# Nanobody mutations against an OmpR/PhoB-type domain

The target was an OmpR/PhoB-type domain-containing protein from Bacillales.

Target sequence: MYLDKDCYLDVSQEVLVKRGLRIHFSRIQFRILERLAQDICRPVSSEEIIAYAWGPHSLVSKDELYVYINRIRNRLEDNPKKPKYLLSVRGYGYILFQRVKDTDLLKKH

Starting nanobody, numbered sequentially rather than by an antibody scheme: QLQLVESGGGLVQAGGSMRLSCAASRNIADFTVGWHRQAPGKQRELVAKIFLSSTSYADSVKGRFTISRDNTKNTVYLQMNSLKVEDTAVYYCAAQDLDLAKSYWGQGTQVTVSS

Here is the predicted structure of the unmutated complex.
Amino acid sequence: MYLDKDCYLDVSQEVLVKRGLRIHFSRIQFRILERLAQDICRPVSSEEIIAYAWGPHSLVSKDELYVYINRIRNRLEDNPKKPKYLLSVRGYGYILFQRVKDTDLLKKH
Amino acid sequence: QLQLVESGGGLVQAGGSMRLSCAASRNIADFTVGWHRQAPGKQRELVAKIFLSSTSYADSVKGRFTISRDNTKNTVYLQMNSLKVEDTAVYYCAAQDLDLAKSYWGQGTQVTVSS
């Protein structure tokens, strides 16, 4: 899945390829990205992200998720303080946004 | 592998205080740690949770119980004040490794509150 011209998420290898560099995520960091990618360009609630990444009955809440979102941004974003791809949706959750304009890369399943 | 050992339970009069300890076999500073309890015939319930400096409590214990941690001792505490008969239960410590999404449980400690 392409997030940008030179940025794609390899689901089978659990890596991000960004400008030709392979960036590894932890399994949980990658599951968060994977869940967001399933609804690319659409918000996903914090509760739904938590349930996907840690399970439906985990001790995890928004505080733990916030820490992991910041860790993902540090690897994913060119500037983690001004994110382009992994955005917050205030009071709700997060969204993974695509920057590609090729409509064939944006086709949804 | 993580081992959790609860201690500090026992018999206490209503209105009294008790402190439970959950000693971990290794560093749990970045784990989410919770105290659960199960009374006879009831479902296990989360009583208190701590993650970093963040704490949360069940409504039934808010203002009476305090969860805290000492990371130098790999230990999480539950201070229980103003105890009531309905606080009688087996108390379990649980810790979740966030990176592995793996949970660990202690064997429990009995707390009995007499009137």

All structures were computed, and every outcome came from comparing predicted interfaces rather than from measurement.

## Candidate 1

The binder received glycine in place of Asp99, a CDR3 residue that hydrogen-bonded to target Tyr68 and formed a salt bridge with target Arg71. This form was predicted to grip the target far less tightly than the starting design, which remained the template. No reliable pose emerged, but removing the carboxylate and loosening the loop probably cost an anchor.

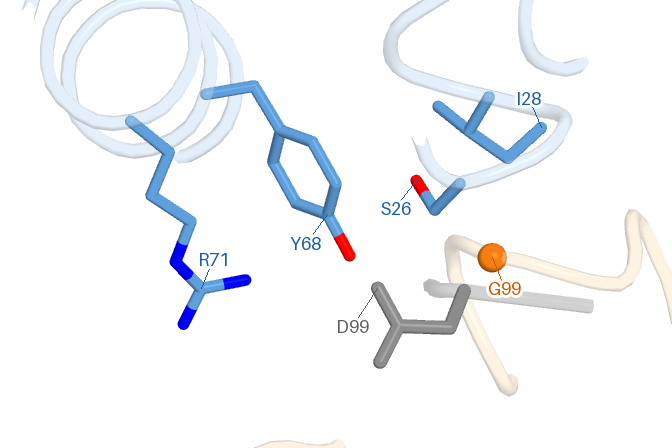
Glycine (orange) in place of binder Asp99 (gray), laid onto the template's pose, with target Tyr68 and Arg71 (blue). These views use one predicted model apiece and draw its polar contacts as dashes; the description keeps to bonds found in a majority of the models.

## Candidate 2

This candidate had methionine in place of both Val33 and Gln96, and tryptophan in place of Leu98. In CDR1, Val33 had grazed target Leu59. In CDR3, Gln96 had touched target Ser58 and the Leu59 backbone, and Leu98 target Trp54, Glu64 and Tyr68. With these swapped in, the binder ended up much weaker in prediction. Its placement was uncertain, and no single mutation could be blamed.

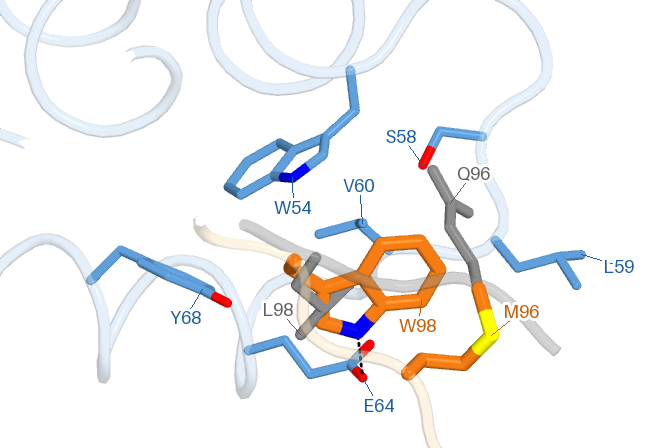
Tryptophan in place of binder Leu98 and methionine in place of Gln96, with target Trp54, Leu59 and Tyr68.

## Candidate 3

The mutation was tryptophan in place of Asp99, the binder's partner for target Tyr68 and Arg71. The variant was expected to bind far less avidly than the template. It had no dependable pose. Since both a tiny and a bulky neutral residue fared badly, the missing charge was a plausible common cause.

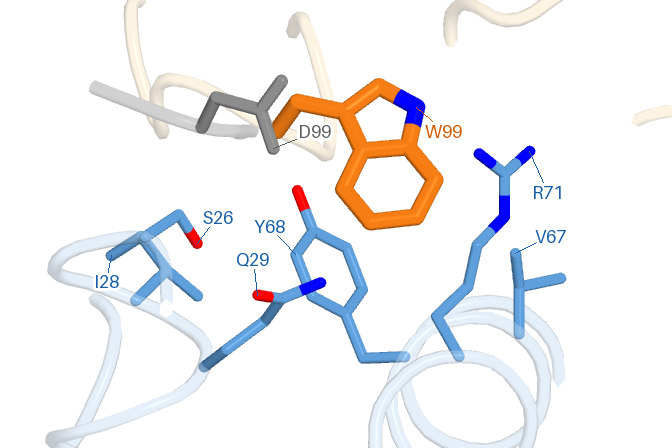
Tryptophan in place of binder Asp99, with target Ile28, Tyr68 and Arg71.

## Candidate 4

CDR1 took leucine in place of Val33, which only brushed target Leu59. The mutation was a predicted loss for binding. No trustworthy contacts were available to explain it, though a larger side chain may have disturbed the nanobody's own packing.

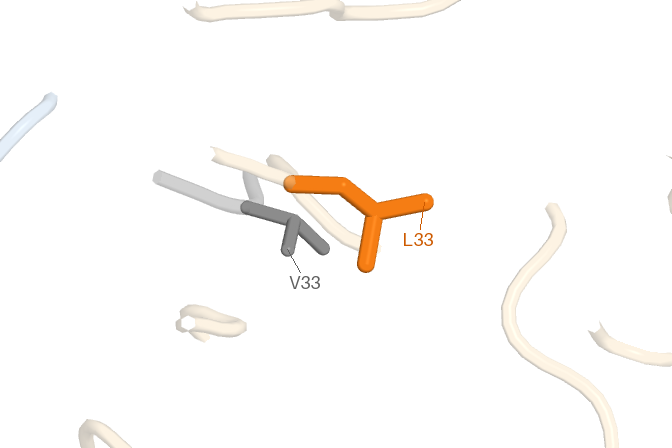
Leucine in place of binder Val33, with no target residue near enough to draw.

## Candidate 5

The binder carried leucine in place of Thr32, serine in place of Gln96 and glycine in place of Asp99. Thr32, in CDR1, had rested on target Leu59 and hydrogen-bonded to target Glu64. Gln96 had contacted target Ser58 and Leu59, and Asp99 target Tyr68 and Arg71. Predicted affinity for the target: sharply worsened. The pose was unresolved, but Gly99 had been damaging alone and may have sufficed here.

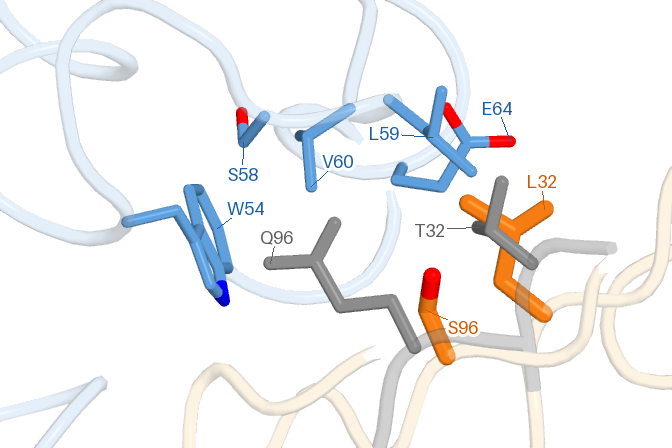
Leucine in place of binder Thr32 and serine in place of Gln96, with target Ser58, Leu59 and Glu64.

## Candidate 6

This candidate combined leucine in place of Thr32 with asparagine in place of both Ser54 and Gln96. Thr32 had touched target Leu59 and Glu64, Ser54 in CDR2 had hydrogen-bonded to target Asp63, and Gln96 had met target Ser58 and Leu59. This form was predicted to grip the target more tightly and became the template.

Leu32 lay against target Leu59 and Glu64, Asn54 bonded to the backbone of target Asp63, and Asn96 scarcely reached target Leu59. Binder Leu98 gained packing with target Trp54 and Val60, and binder Leu52 with target Val67, while binder Phe51 lost target Asp63 and Ala101 lost target Trp54. Better nonpolar packing may have driven the gain, although no mutation was isolated here.

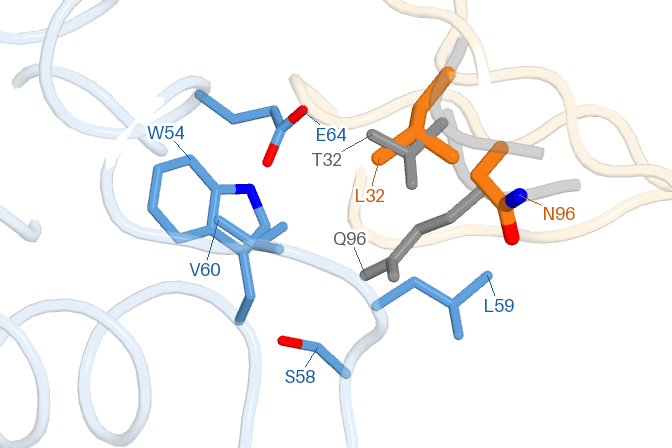
Leucine in place of binder Thr32 and asparagine in place of Gln96, with target Leu59, Val60 and Glu64.

## Candidate 7

CDR1 received glycine in place of Ala29, methionine in place of Phe31 and threonine in place of Leu32. Only Leu32 had made steady contacts, with target Leu59 and Glu64. The swaps left a much weaker predicted binder. It could not be placed reliably; lost leucine packing and an altered loop shape were both possible causes.

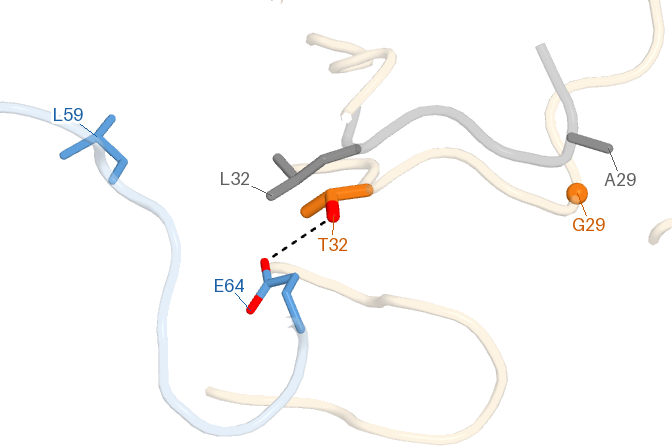
Threonine in place of binder Leu32 and glycine in place of Ala29, with target Leu59 and Glu64.

## Candidate 8

The sole mutation was threonine in place of Leu32, which leaned on target Leu59 and Glu64. The variant was expected to bind far less avidly than the template. Thr32 recovered its hydrogen bond to target Glu64 but made no packing contact, and binder Leu52 and Leu98 lost target Val67 and Val60, respectively. In this template, nonpolar bulk was apparently worth more than the hydrogen bond.

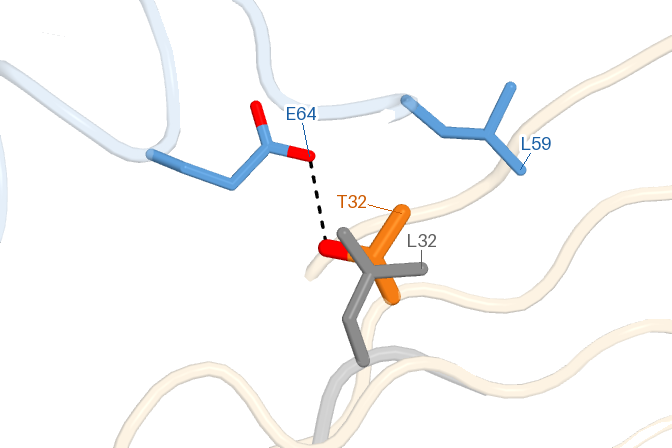
Threonine in place of binder Leu32, with target Leu59 and Glu64.

## Candidate 9

CDR3 took leucine in place of Ser103, which had no lasting target contact. The mutation was a computed gain for binding and was carried forward.

Leu103 and binder Trp105 now both pressed against target Leu59. Binder Lys49 exchanged its bond to that residue's backbone for a salt bridge with target Asp63, and Ala101 regained target Trp54. Binder Leu32 slipped off target Leu59, and Leu52 off target Val67. Covering the target's loop leucine with new hydrophobic partners probably outweighed those losses.

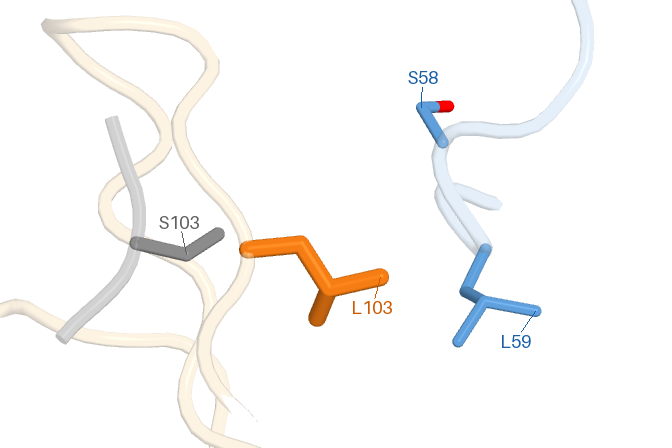
Leucine in place of binder Ser103, with target Ser58 and Leu59.

## Candidate 10

The mutations were glycine in place of Asn54 and glutamate in place of both Asp99 and Lys102. By now Asn54 only skimmed target Val67, Asp99 kept just a hydrogen bond to target Tyr68, and Lys102 in CDR3 had no steady partner. Modelled affinity for the target: improved. This candidate became the template.

Glu99 hydrogen-bonded to and lay against target Tyr68, and restored the salt bridge with target Arg71. Binder Leu32 and Asn96 gained contact with target Leu59, while Gly54 and Glu102 made no persistent target contact. Glutamate's longer reach was a plausible explanation, though it was never tested alone.

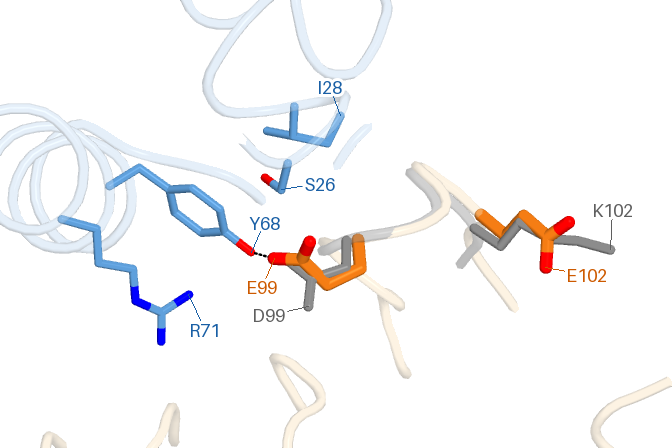
Glutamate in place of binder Asp99 and Lys102, with target Tyr68 and Arg71.

## Candidate 11

The binder had lysine in place of Phe51, tyrosine in place of Leu98 and leucine in place of Ala101. Phe51, in CDR2, had covered target Glu64 and Val67. Leu98 had nestled among target Trp54, Val60, Glu64 and Tyr68, and Ala101 against target Trp54. This form was predicted to grip the target far less tightly. No convincing pose was found, so crowding around target Trp54 remained only a guess.

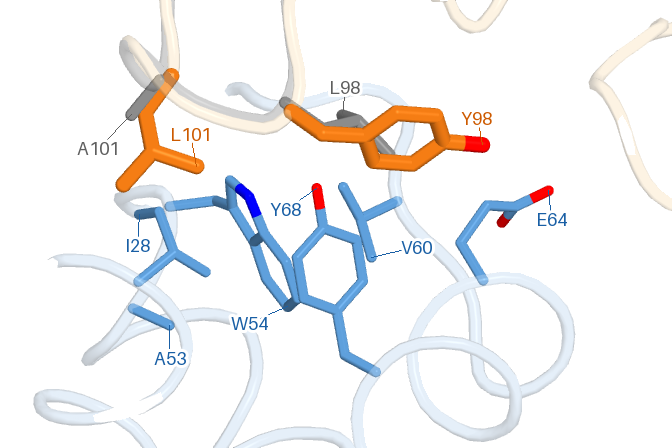
Tyrosine in place of binder Leu98 and leucine in place of Ala101, laid onto the template's pose, with target Trp54, Val60 and Tyr68.

## Candidate 12

This candidate had threonine in place of Leu32, tyrosine in place of Asn96 and aspartate in place of Glu99. Leu32 had contacted target Leu59, Val60 and Glu64, Asn96 target Leu59, and Glu99 target Tyr68 and Arg71. With these swapped in, the modelled binder ended up much weaker.

Tyr96 reached target Trp54, His57 and Val60, and Thr32 touched target Leu59 and bonded to target Glu64. However, Asp99 lacked the salt bridge, and binder Leu98 and Leu103 lost target Val60 and Leu59, respectively. The tyrosine's new contacts apparently could not compensate.

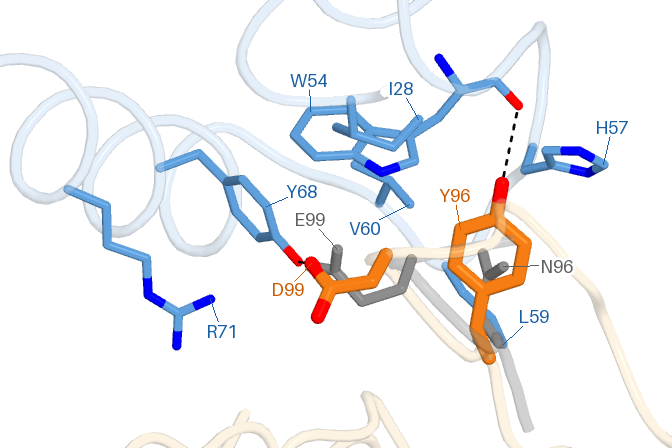
Aspartate in place of binder Glu99 and tyrosine in place of Asn96, with target Trp54, His57, Tyr68 and Arg71.

## Candidate 13

The binder received asparagine in place of Phe51, methionine in place of Leu98 and phenylalanine in place of Leu103. Phe51 had rested on target Glu64 and Val67, Leu98 between target Trp54 and Tyr68, and Leu103 on target Leu59. The variant was expected to bind far less avidly than the template.

Met98 kept leucine's contacts, Phe103 spread across target His57, Ser58 and Leu59, and Asn51 hydrogen-bonded to target Glu64. The aromatic packing at binder position 51 disappeared, as did the salt bridges to target Asp63 and Arg71, and any of these losses could have contributed.

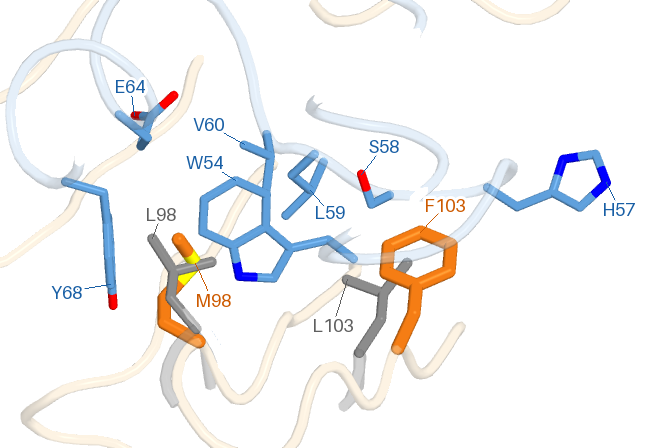
Methionine in place of binder Leu98 and phenylalanine in place of Leu103, with target Trp54, His57, Leu59 and Tyr68.

## Candidate 14

The mutations were arginine in place of Phe51, glutamate in place of Ala94 and valine in place of Asn96. Phe51 had lain on target Glu64 and Val67. In CDR3, Ala94 had grazed target Leu59, whose backbone hydrogen-bonded to binder Asn96. The combination was a large predicted loss for binding. Without a reliable pose the cause stayed open, although charges beside nonpolar target residues could have been costly to bury.

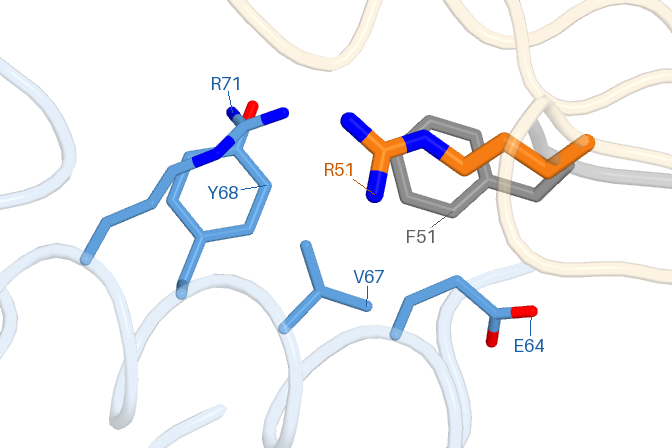
Arginine in place of binder Phe51, laid onto the template's pose, with target Glu64 and Val67.

## Candidate 15

This candidate carried aspartate in place of Phe51, glycine in place of Ala94 and glutamine in place of Glu99. Phe51 had covered target Glu64 and Val67, Ala94 had brushed target Leu59, and Glu99 had held target Tyr68 and Arg71. Computed affinity for the target: greatly worsened.

Asp51 hydrogen-bonded to target Ser61 but sat near the target's acidic Asp63 and Glu64. Binder Lys49 lost target Ser61 and Asp63, Gln99 only skimmed target Ile28 and Tyr68, and Gly94 stayed marginal. Charge repulsion and lost salt bridges probably both mattered.

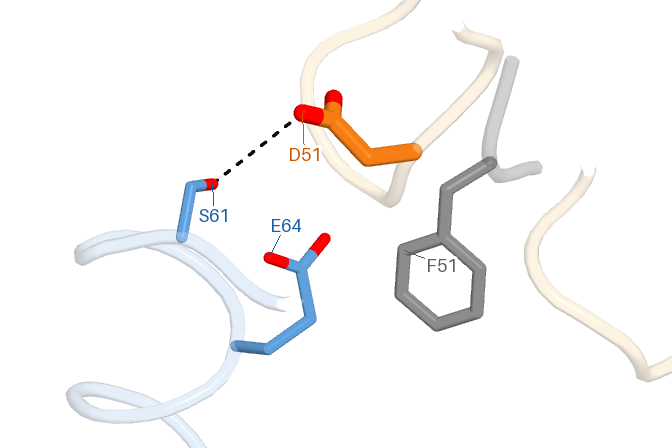
Aspartate in place of binder Phe51, with the template laid onto the new pose, near target Ser61 and Glu64.

## Candidate 16

CDR3 took isoleucine in place of Leu98, which fitted among target Trp54, Val60, Glu64 and Tyr68. This form was predicted to grip the target less tightly, and the template was kept. Ile98 retained the backbone hydrogen bond to target Trp54, but neither it nor binder Ala101 packed against that residue any longer. Binder Glu99 also lost its salt bridge and its packing with target Tyr68. Branching closer to the backbone may have shifted the loop.

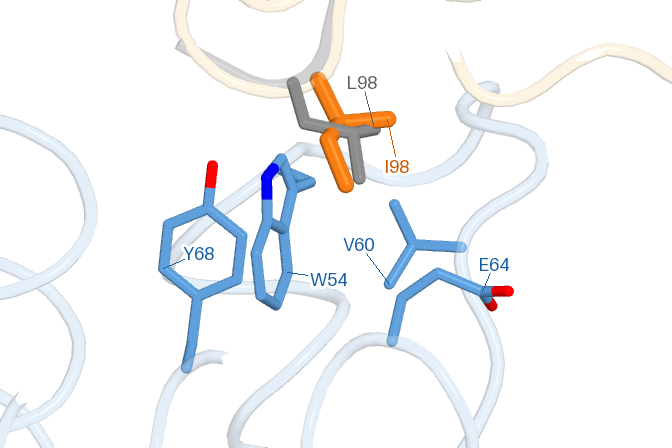
Isoleucine in place of binder Leu98, with target Trp54, Val60, Glu64 and Tyr68.

## Final design

Candidate 10 was the best overall, with a confidently modelled interface and far better predicted binding than the start. It carried Leu32, Gly54, Asn96, Glu99, Glu102 and Leu103.

Final sequence: QLQLVESGGGLVQAGGSMRLSCAASRNIADFLVGWHRQAPGKQRELVAKIFLSGTSYADSVKGRFTISRDNTKNTVYLQMNSLKVEDTAVYYCAANDLELAELYWGQGTQVTVSS

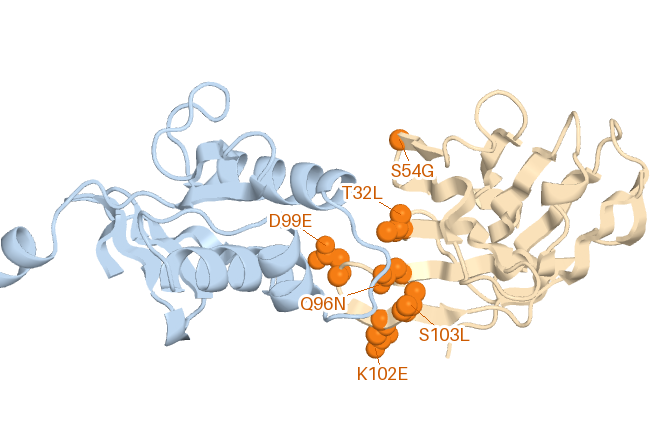
The final complex, with the target pale blue, the binder pale orange and side chains that differ from the start as orange spheres.

The predictions favored hydrophobic cover for the target's Leu59 and Val60 loop. Leucine at binder positions 32 and 103 was supported by single mutations, and binder His36 and Asn96 also lined target Leu59. At binder position 98, between target Trp54 and Tyr68, shape seemed to matter as well, since even isoleucine fell short of leucine.

Around that core, the predictions favored complementary charges: binder Lys49 facing target Asp63 and Glu64, and an acid at binder position 99 able to reach target Arg71. They also favored keeping binder Phe51 on target Val67 and the small Ala101 on target Trp54, although these were only changed in combinations. The binder changes to avoid were a neutral residue at 99, threonine for leucine at 32, extra bulk at 33 and, less certainly, polar or charged residues at 51 or large aromatics at 98.